A tryptophan on a helix, with an isoleucine and a phenylalanine nearby, marked the site on this target, a fragment of human CEMIP (UniProt Q8WUJ3).

Target sequence: NDFAYIEVDGKKYPSSEDGIQVVVIDGNQGRVVSHTSFRNSILQGIPWQLFNYVATIPDNSIVLMASKGRYVSRGPWTRVLEKLGADRGLKLKEQMAFVGFKGSFRPIWVTLDTEDHKAKIFQVVPIPVVKKKKL

Starting nanobody: QVQLVESGGGLVQPGGSLRLSCAASGFTFSSYDMTWVRQAPGKGPEWIAYIYSGGDTMRDDSTKGRFTISRDNAKNTLYLQMTSLKPEDTALYYCARDFSEWGPFDYRGPGTQVTVSS

A model of the two together, with the target as the first chain:
């Protein structure tokens, strides 16, 4: 079975529905300030709910994303990854994990892993230590 | 101020072709990424294709290369070339722009109807 979760400093943030899950970490304090999921019906078409959500994330935030199950892996929503530092034009496979940043620069720790069977990232972020565990 | 106006739809037989156009005004077209989305009655919206301001494209695999998105920045116009049309392609087709910043939403036009039937 495909389990998906995001783990920050030992605390797990699971998802119960297919789609993507998002965890936002305040980059000044390293504290999780939001955990939200976007099911496939929201990701299809023009995902205004996701765009609006990301627009409200404060600058200097670490943004973690992970796929759950069969997610919508193509479409305009994937532009969010590029706006958070992912390489332009990447194609997502059946699973994805992402560590991104909302701000005026792209930190070297911004990372996207996308694979057909399992995607995971483990990373220590230099302003308050953040560990993101596997999908 | 911002306007997107779709055209080129109509009734077409299966296997036929259509080219949809989206005329843009009220913004710097060449600076924005653009997309085509369709919606059939009783179904949710389905994106078709996406084109970056620089010309690179993404497309939905379900169309299997039958639809090609393109743009002409000199004419402020977005296109969708559709070939090998099938009855399941019947839908309202509309274009939308992506914001260049973290704004609250995209803008979209009223759409053009494509009907594929014998």
């Amino acid at each position: 079975n495909d389990f998906a979760y995001i783990e920050v400093d030992g605390k797990k943030y699971p998802s119960s529905e297919d789609g993507i899950q998002v965890v936002v970490i305040d980059g000044n304090q390293g504290r999780v300030v939001s955990h939200t999921s976007f099911r496939n019906s929201i990701l299809q078409g023009i995902p205004w709910q996701l765009f609006n959500y990301v627009a409200t994330i404060p600058d200097n935030s670490i943004v973690l994303m992970a796929s759950k199950g069969r997610y919508v892996s193509r479409g305009p929503w994937t532009r969010v990854l590029e706006k958070l530092g992912a390489d332009r034009g990447l194609k997502l496979k059946e699973q994805m994990a992402f560590v991104g940043f909302k701000g005026s620069f792209r930190p070297i720790w911004v990372t996207l892993d996308t694979e057909d069977h399992k995607a995971k990232i483990f990373q220590v972020v230099p302003i308050p230590v953040v560990k993101k565990k596997k999908l | 101020q911002v306007q997107l106006v779709e055209s080129g739809g109509g009734l077409v037989q299966p296997g036929g072709s259509l080219r949809l156009s989206c005329a843009a005004s009220g913004f710097t077209f060449s600076s924005y990424d653009m997309t085509w989305v369709r919606q059939a009655p009783g179904k949710g919206p389905e994106w078709i294709a996406y084109i970056y301001s620089g010309g690179d494209t993404m497309r939905d695999d379900s169309t299997k290369g039958r639809f090609t998105i393109s743009r002409d920045n000199a004419k402020n116009t977005l296109y969708l070339q559709m070939t090998s049309l099938k009855p399941e392609d019947t839908a309202l087709y509309y274009c939308a722009r992506d914001f260049s910043e973290w704004g609250p939403f995209d803008y979209r036009g009223p759409g053009t109807q494509v009907t594929v039937s014998s």

Every structure and outcome here was computed, and none was confirmed by experiment. Numbering ran sequentially along each chain rather than by an antibody scheme. Each candidate carried substitutions in the best nanobody so far, called the template.

The starting nanobody had no reliable pose, so its contacts were unknown. The first candidate changed R to E at position 59 in CDR2, plus D to G at position 98 and G to S at position 103 in CDR3. It ranked better and became the template. E59 made a backbone hydrogen bond to target R74, while the other two lacked steady contacts. No substitution could be credited individually.

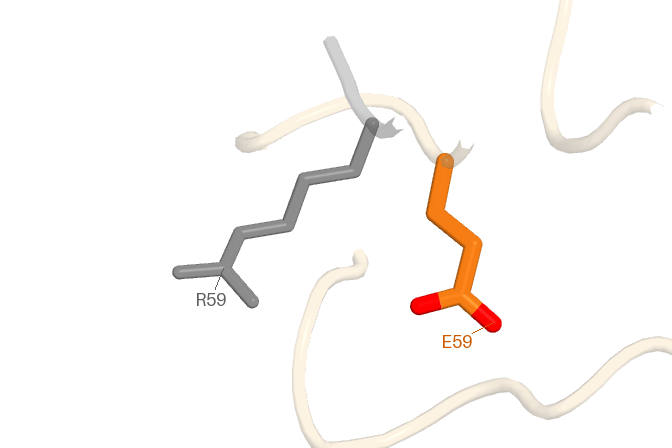
R to E at position 59, old side chain gray and new orange, with no target residue (blue in close-ups) near enough to draw. Dashes in these pictures mark polar contacts in a single prediction; the text goes by what most predictions agree on, which may be fewer bonds.

Next came F to W at position 99 and P to Y at position 104. F99 had rested on target F51, R79 and V80, and P104 had grazed N52 and A55. The candidate ranked about the same and was set aside. W99 reached target V54, A55 and K83, and Y104 hydrogen-bonded to W48, but lost packing by binder Y50 and W102 may have offset this.

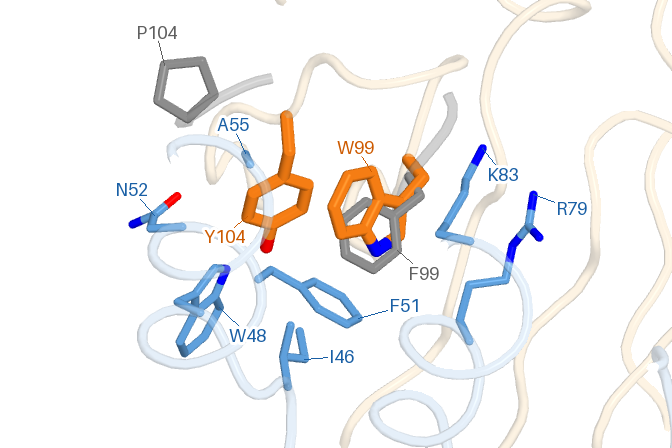
F to W at position 99 and P to Y at position 104, near target W48, F51 and R79.

Changing Y to H at position 107 replaced a residue that brushed target W48. Predicted binding was similar, and the template stayed. H107 had no steady contact, suggesting a peripheral position.

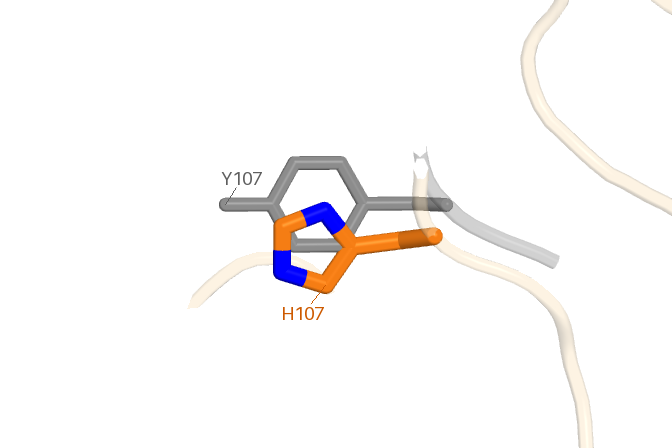
Y to H at position 107, with no target residue near enough to draw.

F to W at position 99 was then tried alone, replacing the ring against target F51, R79 and V80. This was probably a poorer predicted binder and was dropped. W99 gained target V54 and K83 but left R79, and binder W102 and D106 lost packing. The larger ring perhaps fitted these surroundings awkwardly.

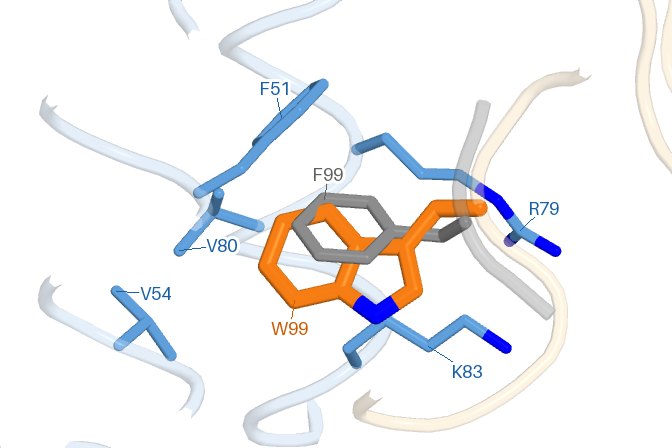
F to W at position 99, near target F51, V54, R79, V80 and K83.

Another candidate paired G to S at position 54, previously without steady contact, with E to R at position 59, whose backbone had bonded to target R74. It ranked better and became the template. S54 hydrogen-bonded to target R88, while R59 had no steady partner. A hydroxyl suited the arginine, although neither substitution was tested alone.

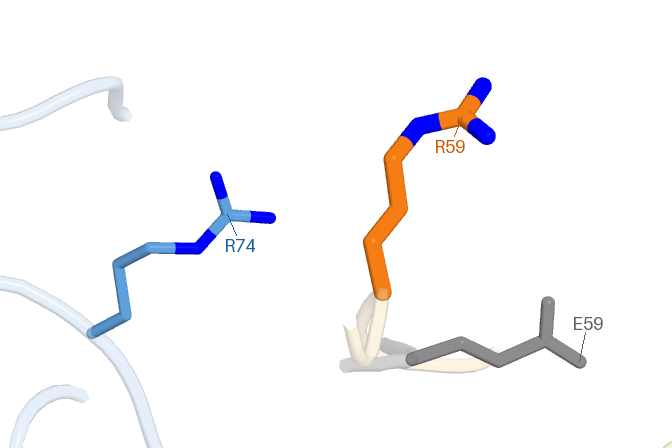
E to R at position 59, beside target R74.

Four substitutions followed: T to V at position 35, D to Q at position 56, M to Q at position 58 and E to M at position 101. T35 had touched target I46, and M58 had covered G75, P76 and R79. D56 and E101 had formed salt bridges with target R88 and K83, respectively. The candidate ranked far worse and could not be placed reliably. Removing two acids facing a basic surface was a plausible cause.

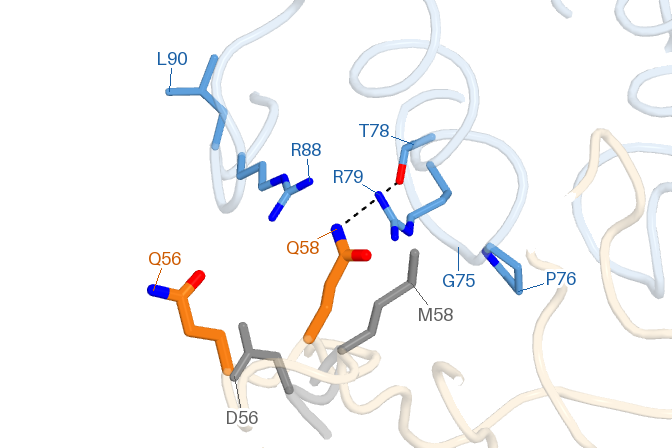
M to Q at position 58 and D to Q at position 56, near target P76, R79 and R88.

The next candidate changed S to D at positions 31 and 53, both without steady contact, and P to L at position 104, which had grazed target N52. It probably ranked worse and was not kept. L104 packed against N52 and the aspartates found no partner, leaving the result unexplained.

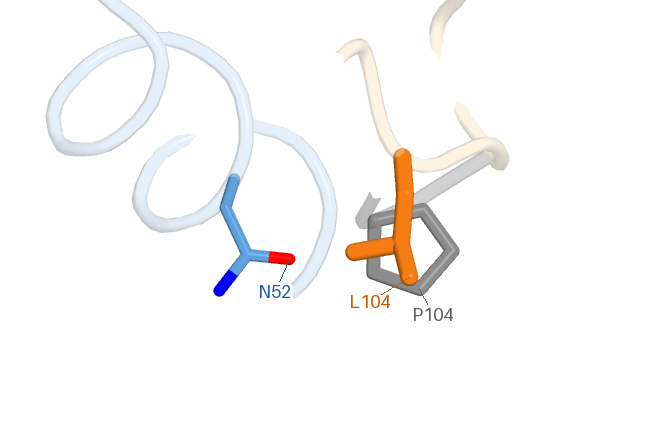
P to L at position 104, beside target N52.

S to D at positions 31 and 53 was also combined with S to P at position 100, where serine had brushed target A55. This was a poorer predicted binder, with no dependable pose. Proline, which restricts the backbone, may have distorted CDR3.

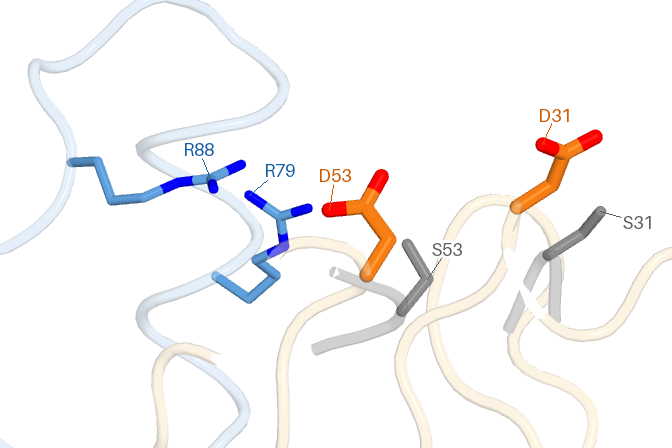
S to D at positions 53 and 31, with target R79 and R88.

Then came T to M at position 35, F to L at position 99 and S to Y at position 103. T35 had touched target I46, F99 had met F51, R79, V80 and K83, and S103 had no steady partner. The ranking held level, so the template stayed. M35 reached target W48 and P76, and Y103 skimmed A55. L99 kept the phenylalanine's partners, suggesting that hydrophobic bulk mattered more than aromaticity.

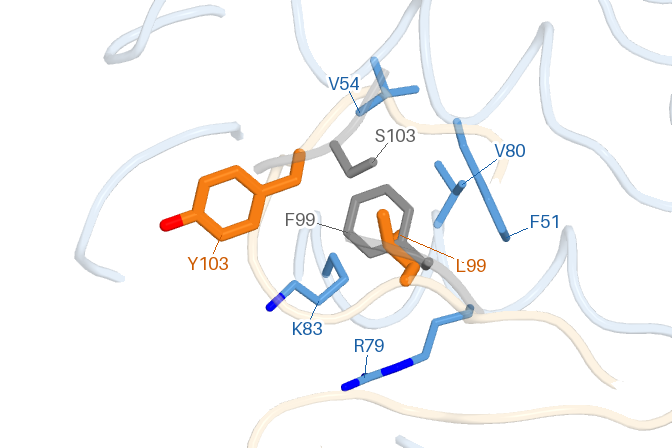
F to L at position 99 and S to Y at position 103, near target F51, R79, V80 and K83.

S to D at positions 31 and 53 returned with Y to H at position 32 and F to A at position 105. Only F105 had touched the target, lightly, at W48 and N52. The candidate was expected to be a stronger binder and became the template. A105 kept those light touches and the others gained none, so contacts did not explain the improvement.

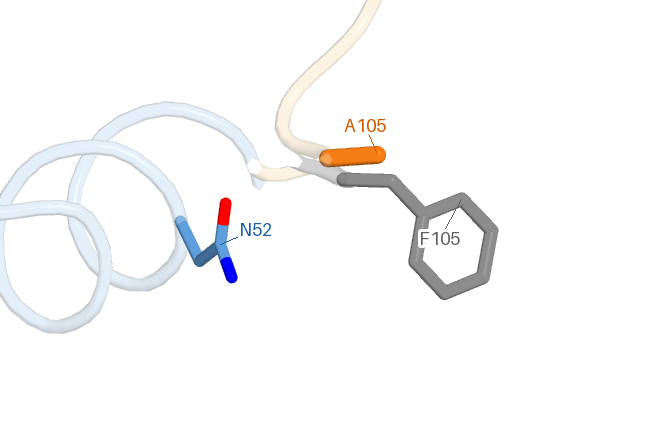
F to A at position 105, beside target N52.

T to I at position 35 and P to Y at position 104 replaced residues that had, respectively, packed against target I46 and made a backbone hydrogen bond to N52. The candidate ranked similarly and was not adopted. I35 added target P76 and Y104 traded the bond for packing on W48, possibly an even exchange overall.

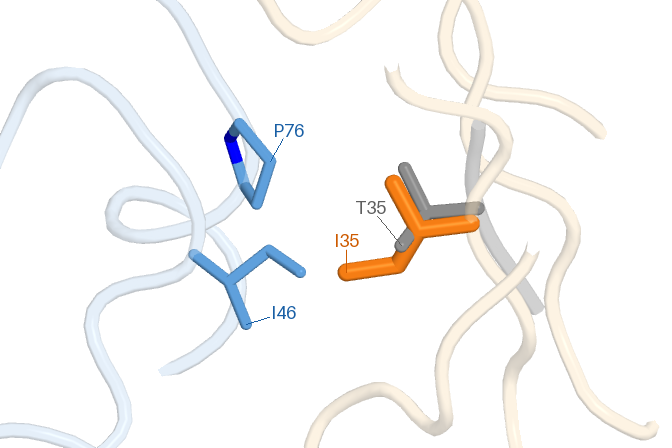
T to I at position 35, near target I46 and P76.

A broader candidate changed Y to F at position 50, R to D at position 59, A to M at position 96, S to F at position 100 and P to M at position 104. On the target, Y50 had contacted P76 and R79, A96 had met W48, S100 had grazed A55 and P104 had bonded to N52; binder R59 had no steady partner. It was a far poorer predicted binder and lost its reliable pose. Bulk at positions 96 and 100 may have crowded the interface, but no cause was isolated.

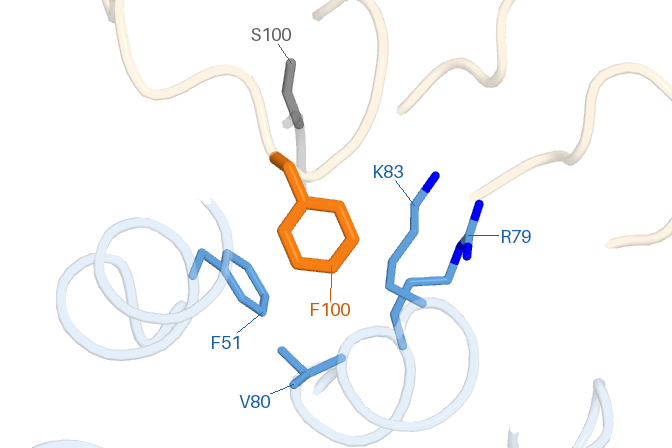
S to F at position 100, near target F51, R79, V80 and K83.

Next were M to F at position 58, P to Y at position 104 and A to F at position 105. M58 had brushed target G75, P76, T78 and R79, P104 had bonded to N52, and A105 had skimmed W48 and N52. The candidate ranked far worse. The nanobody shifted, with F58 against target R74, G75 and P76 and Y104 against A55. Binder Y52 lost target E82 and Y50 lost R79, which new salt bridges from D53 apparently could not offset.

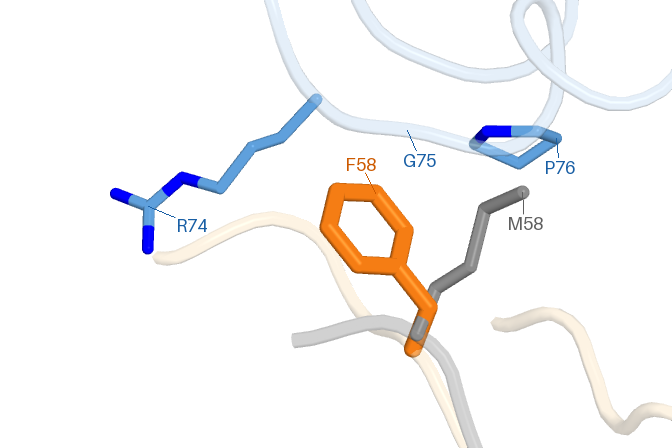
M to F at position 58, near target R74, G75 and P76, with the old binder laid onto the new pose.

Another candidate combined T to M at position 35, F to W at position 99, W to K at position 102, P to Y at position 104 and A to R at position 105. T35 had touched target I46, F99 had lain among F51, V54, R79, V80 and K83, and P104 had bonded to N52. A105 had made only light contact and W102 nothing steady. This was a better predicted binder and became the template.

M35 spanned target I46 and P76, W99 added A55, and Y104 packed on N52 while keeping the backbone bond. K102 and R105 made little or no contact, and binder E101 regained its salt bridge to target K83. Since tryptophan alone had probably hurt, its value at position 99 seemed to depend on the surrounding residues.

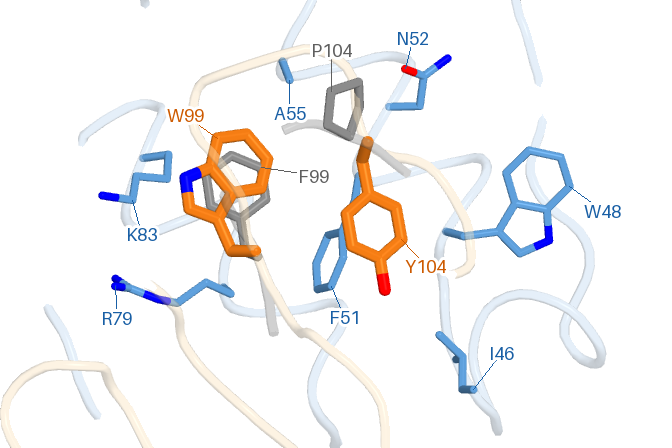
F to W at position 99 and P to Y at position 104, near target F51, N52, A55 and K83.

Y to W at positions 50 and 52 came next. Y50 had rested on target P76, while Y52 had packed against R79, E82 and R88 and hydrogen-bonded to E82. The candidate was expected to be a far weaker binder, and no reliable pose emerged. The larger rings may not have fitted, or the hydroxyl of Y52 may have been missed.

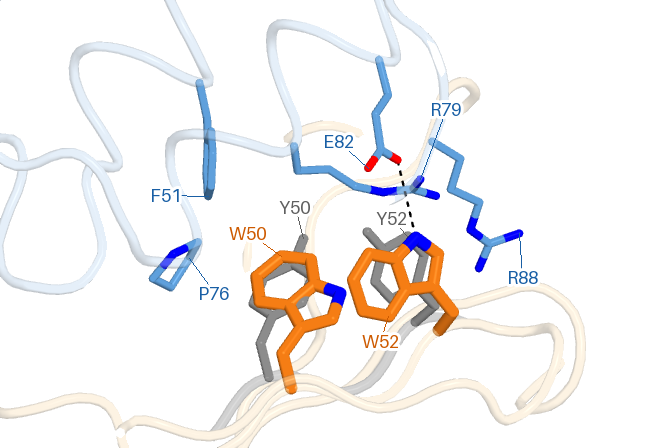
Y to W at positions 52 and 50, near target P76, R79, E82 and R88.

The following candidate changed M to I at position 35, S to Y at position 103 and R to H at position 105. M35 had covered target I46 and P76, S103 had grazed N52 and T56, and R105 had no steady partner. It ranked level with the template, which stayed. H105 hydrogen-bonded to target W48 and N52, perhaps balancing looser packing by I35, while Y103 only brushed N52.

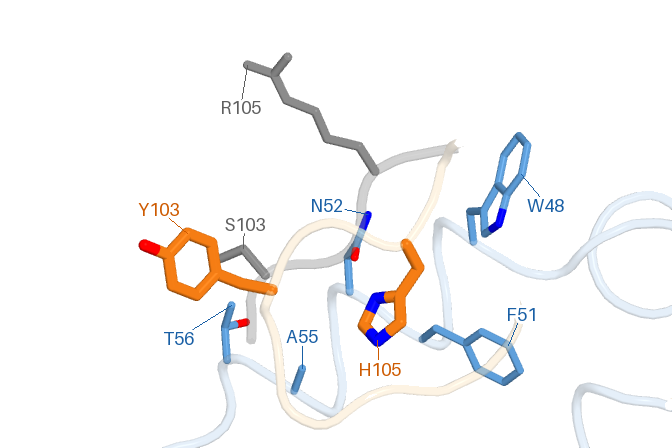
R to H at position 105 and S to Y at position 103, near target W48, F51 and N52.

D to E at position 53 and R to H at position 105 replaced two residues without steady contacts. Predicted binding was essentially unchanged, and neither was kept. E53 formed a salt bridge with target R79, apparently worth little, and H105 found no steady partner.

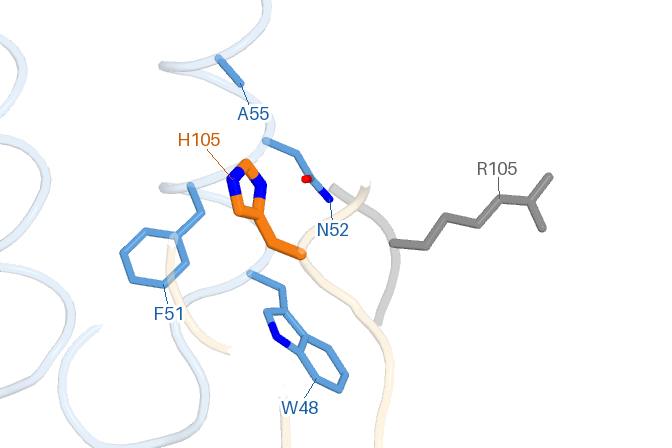
R to H at position 105, near target W48, F51 and N52, with the old binder laid onto the new pose.

Those two substitutions were also tried with M to I at position 35, where methionine had packed on target I46 and P76. The candidate ranked about the same and was set aside. I35 kept both partners, E53 made no bridge and H105 only grazed target W48 and N52, suggesting that their earlier bonds were marginal.

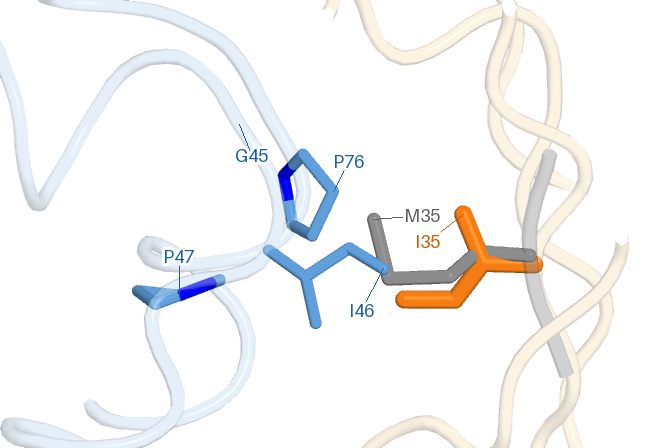
M to I at position 35, near target G45, I46, P47 and P76.

The best design overall was the template that introduced M35, W99, K102, Y104 and R105, retaining D31, H32, D53, S54, G98 and S103 from earlier steps. It ranked far better than the start, with a moderately confident predicted interface.

Final sequence: QVQLVESGGGLVQPGGSLRLSCAASGFTFSDHDMMWVRQAPGKGPEWIAYIYDSGDTMRDDSTKGRFTISRDNAKNTLYLQMTSLKPEDTALYYCARGWSEKSYRDYRGPGTQVTVSS

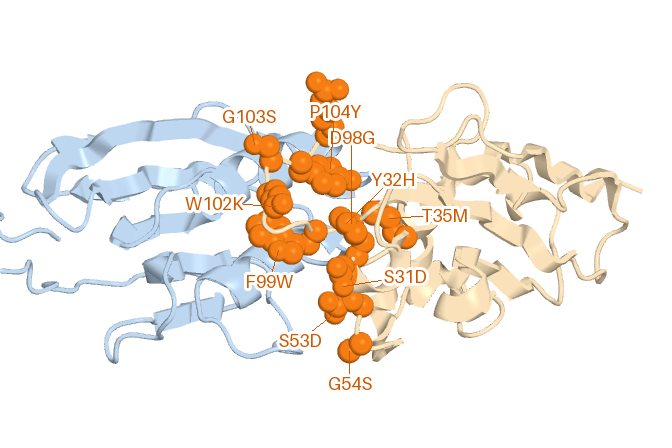
The final complex, with the target pale blue, the binder pale orange and side chains that differ from the start as orange spheres.

The predictions favored a hydrophobic center bordered by acids. Binder position 99 suited a large nonpolar side chain against target F51, V54 and V80, with tryptophan favored only alongside other substitutions. Methionine or isoleucine at position 35 covered target I46 and P76, supported by framework V37 and W47, while binder Y104 and D106 met target N52 and W48. In CDR2, Y50 and M58 lay against target P76, and Y52 bonded to E82. Binder D33, D56, D61 and E101 paired with target R79, R88, R74 and K83, respectively.

The predictions disfavored candidates that neutralized D56 and E101, enlarged both CDR2 tyrosines, replaced M58, or put proline or phenylalanine at position 100, although each warning came from combined substitutions. Positions 103 and 107 appeared tolerant, and extra contacts at the rim did not by themselves make a better predicted binder.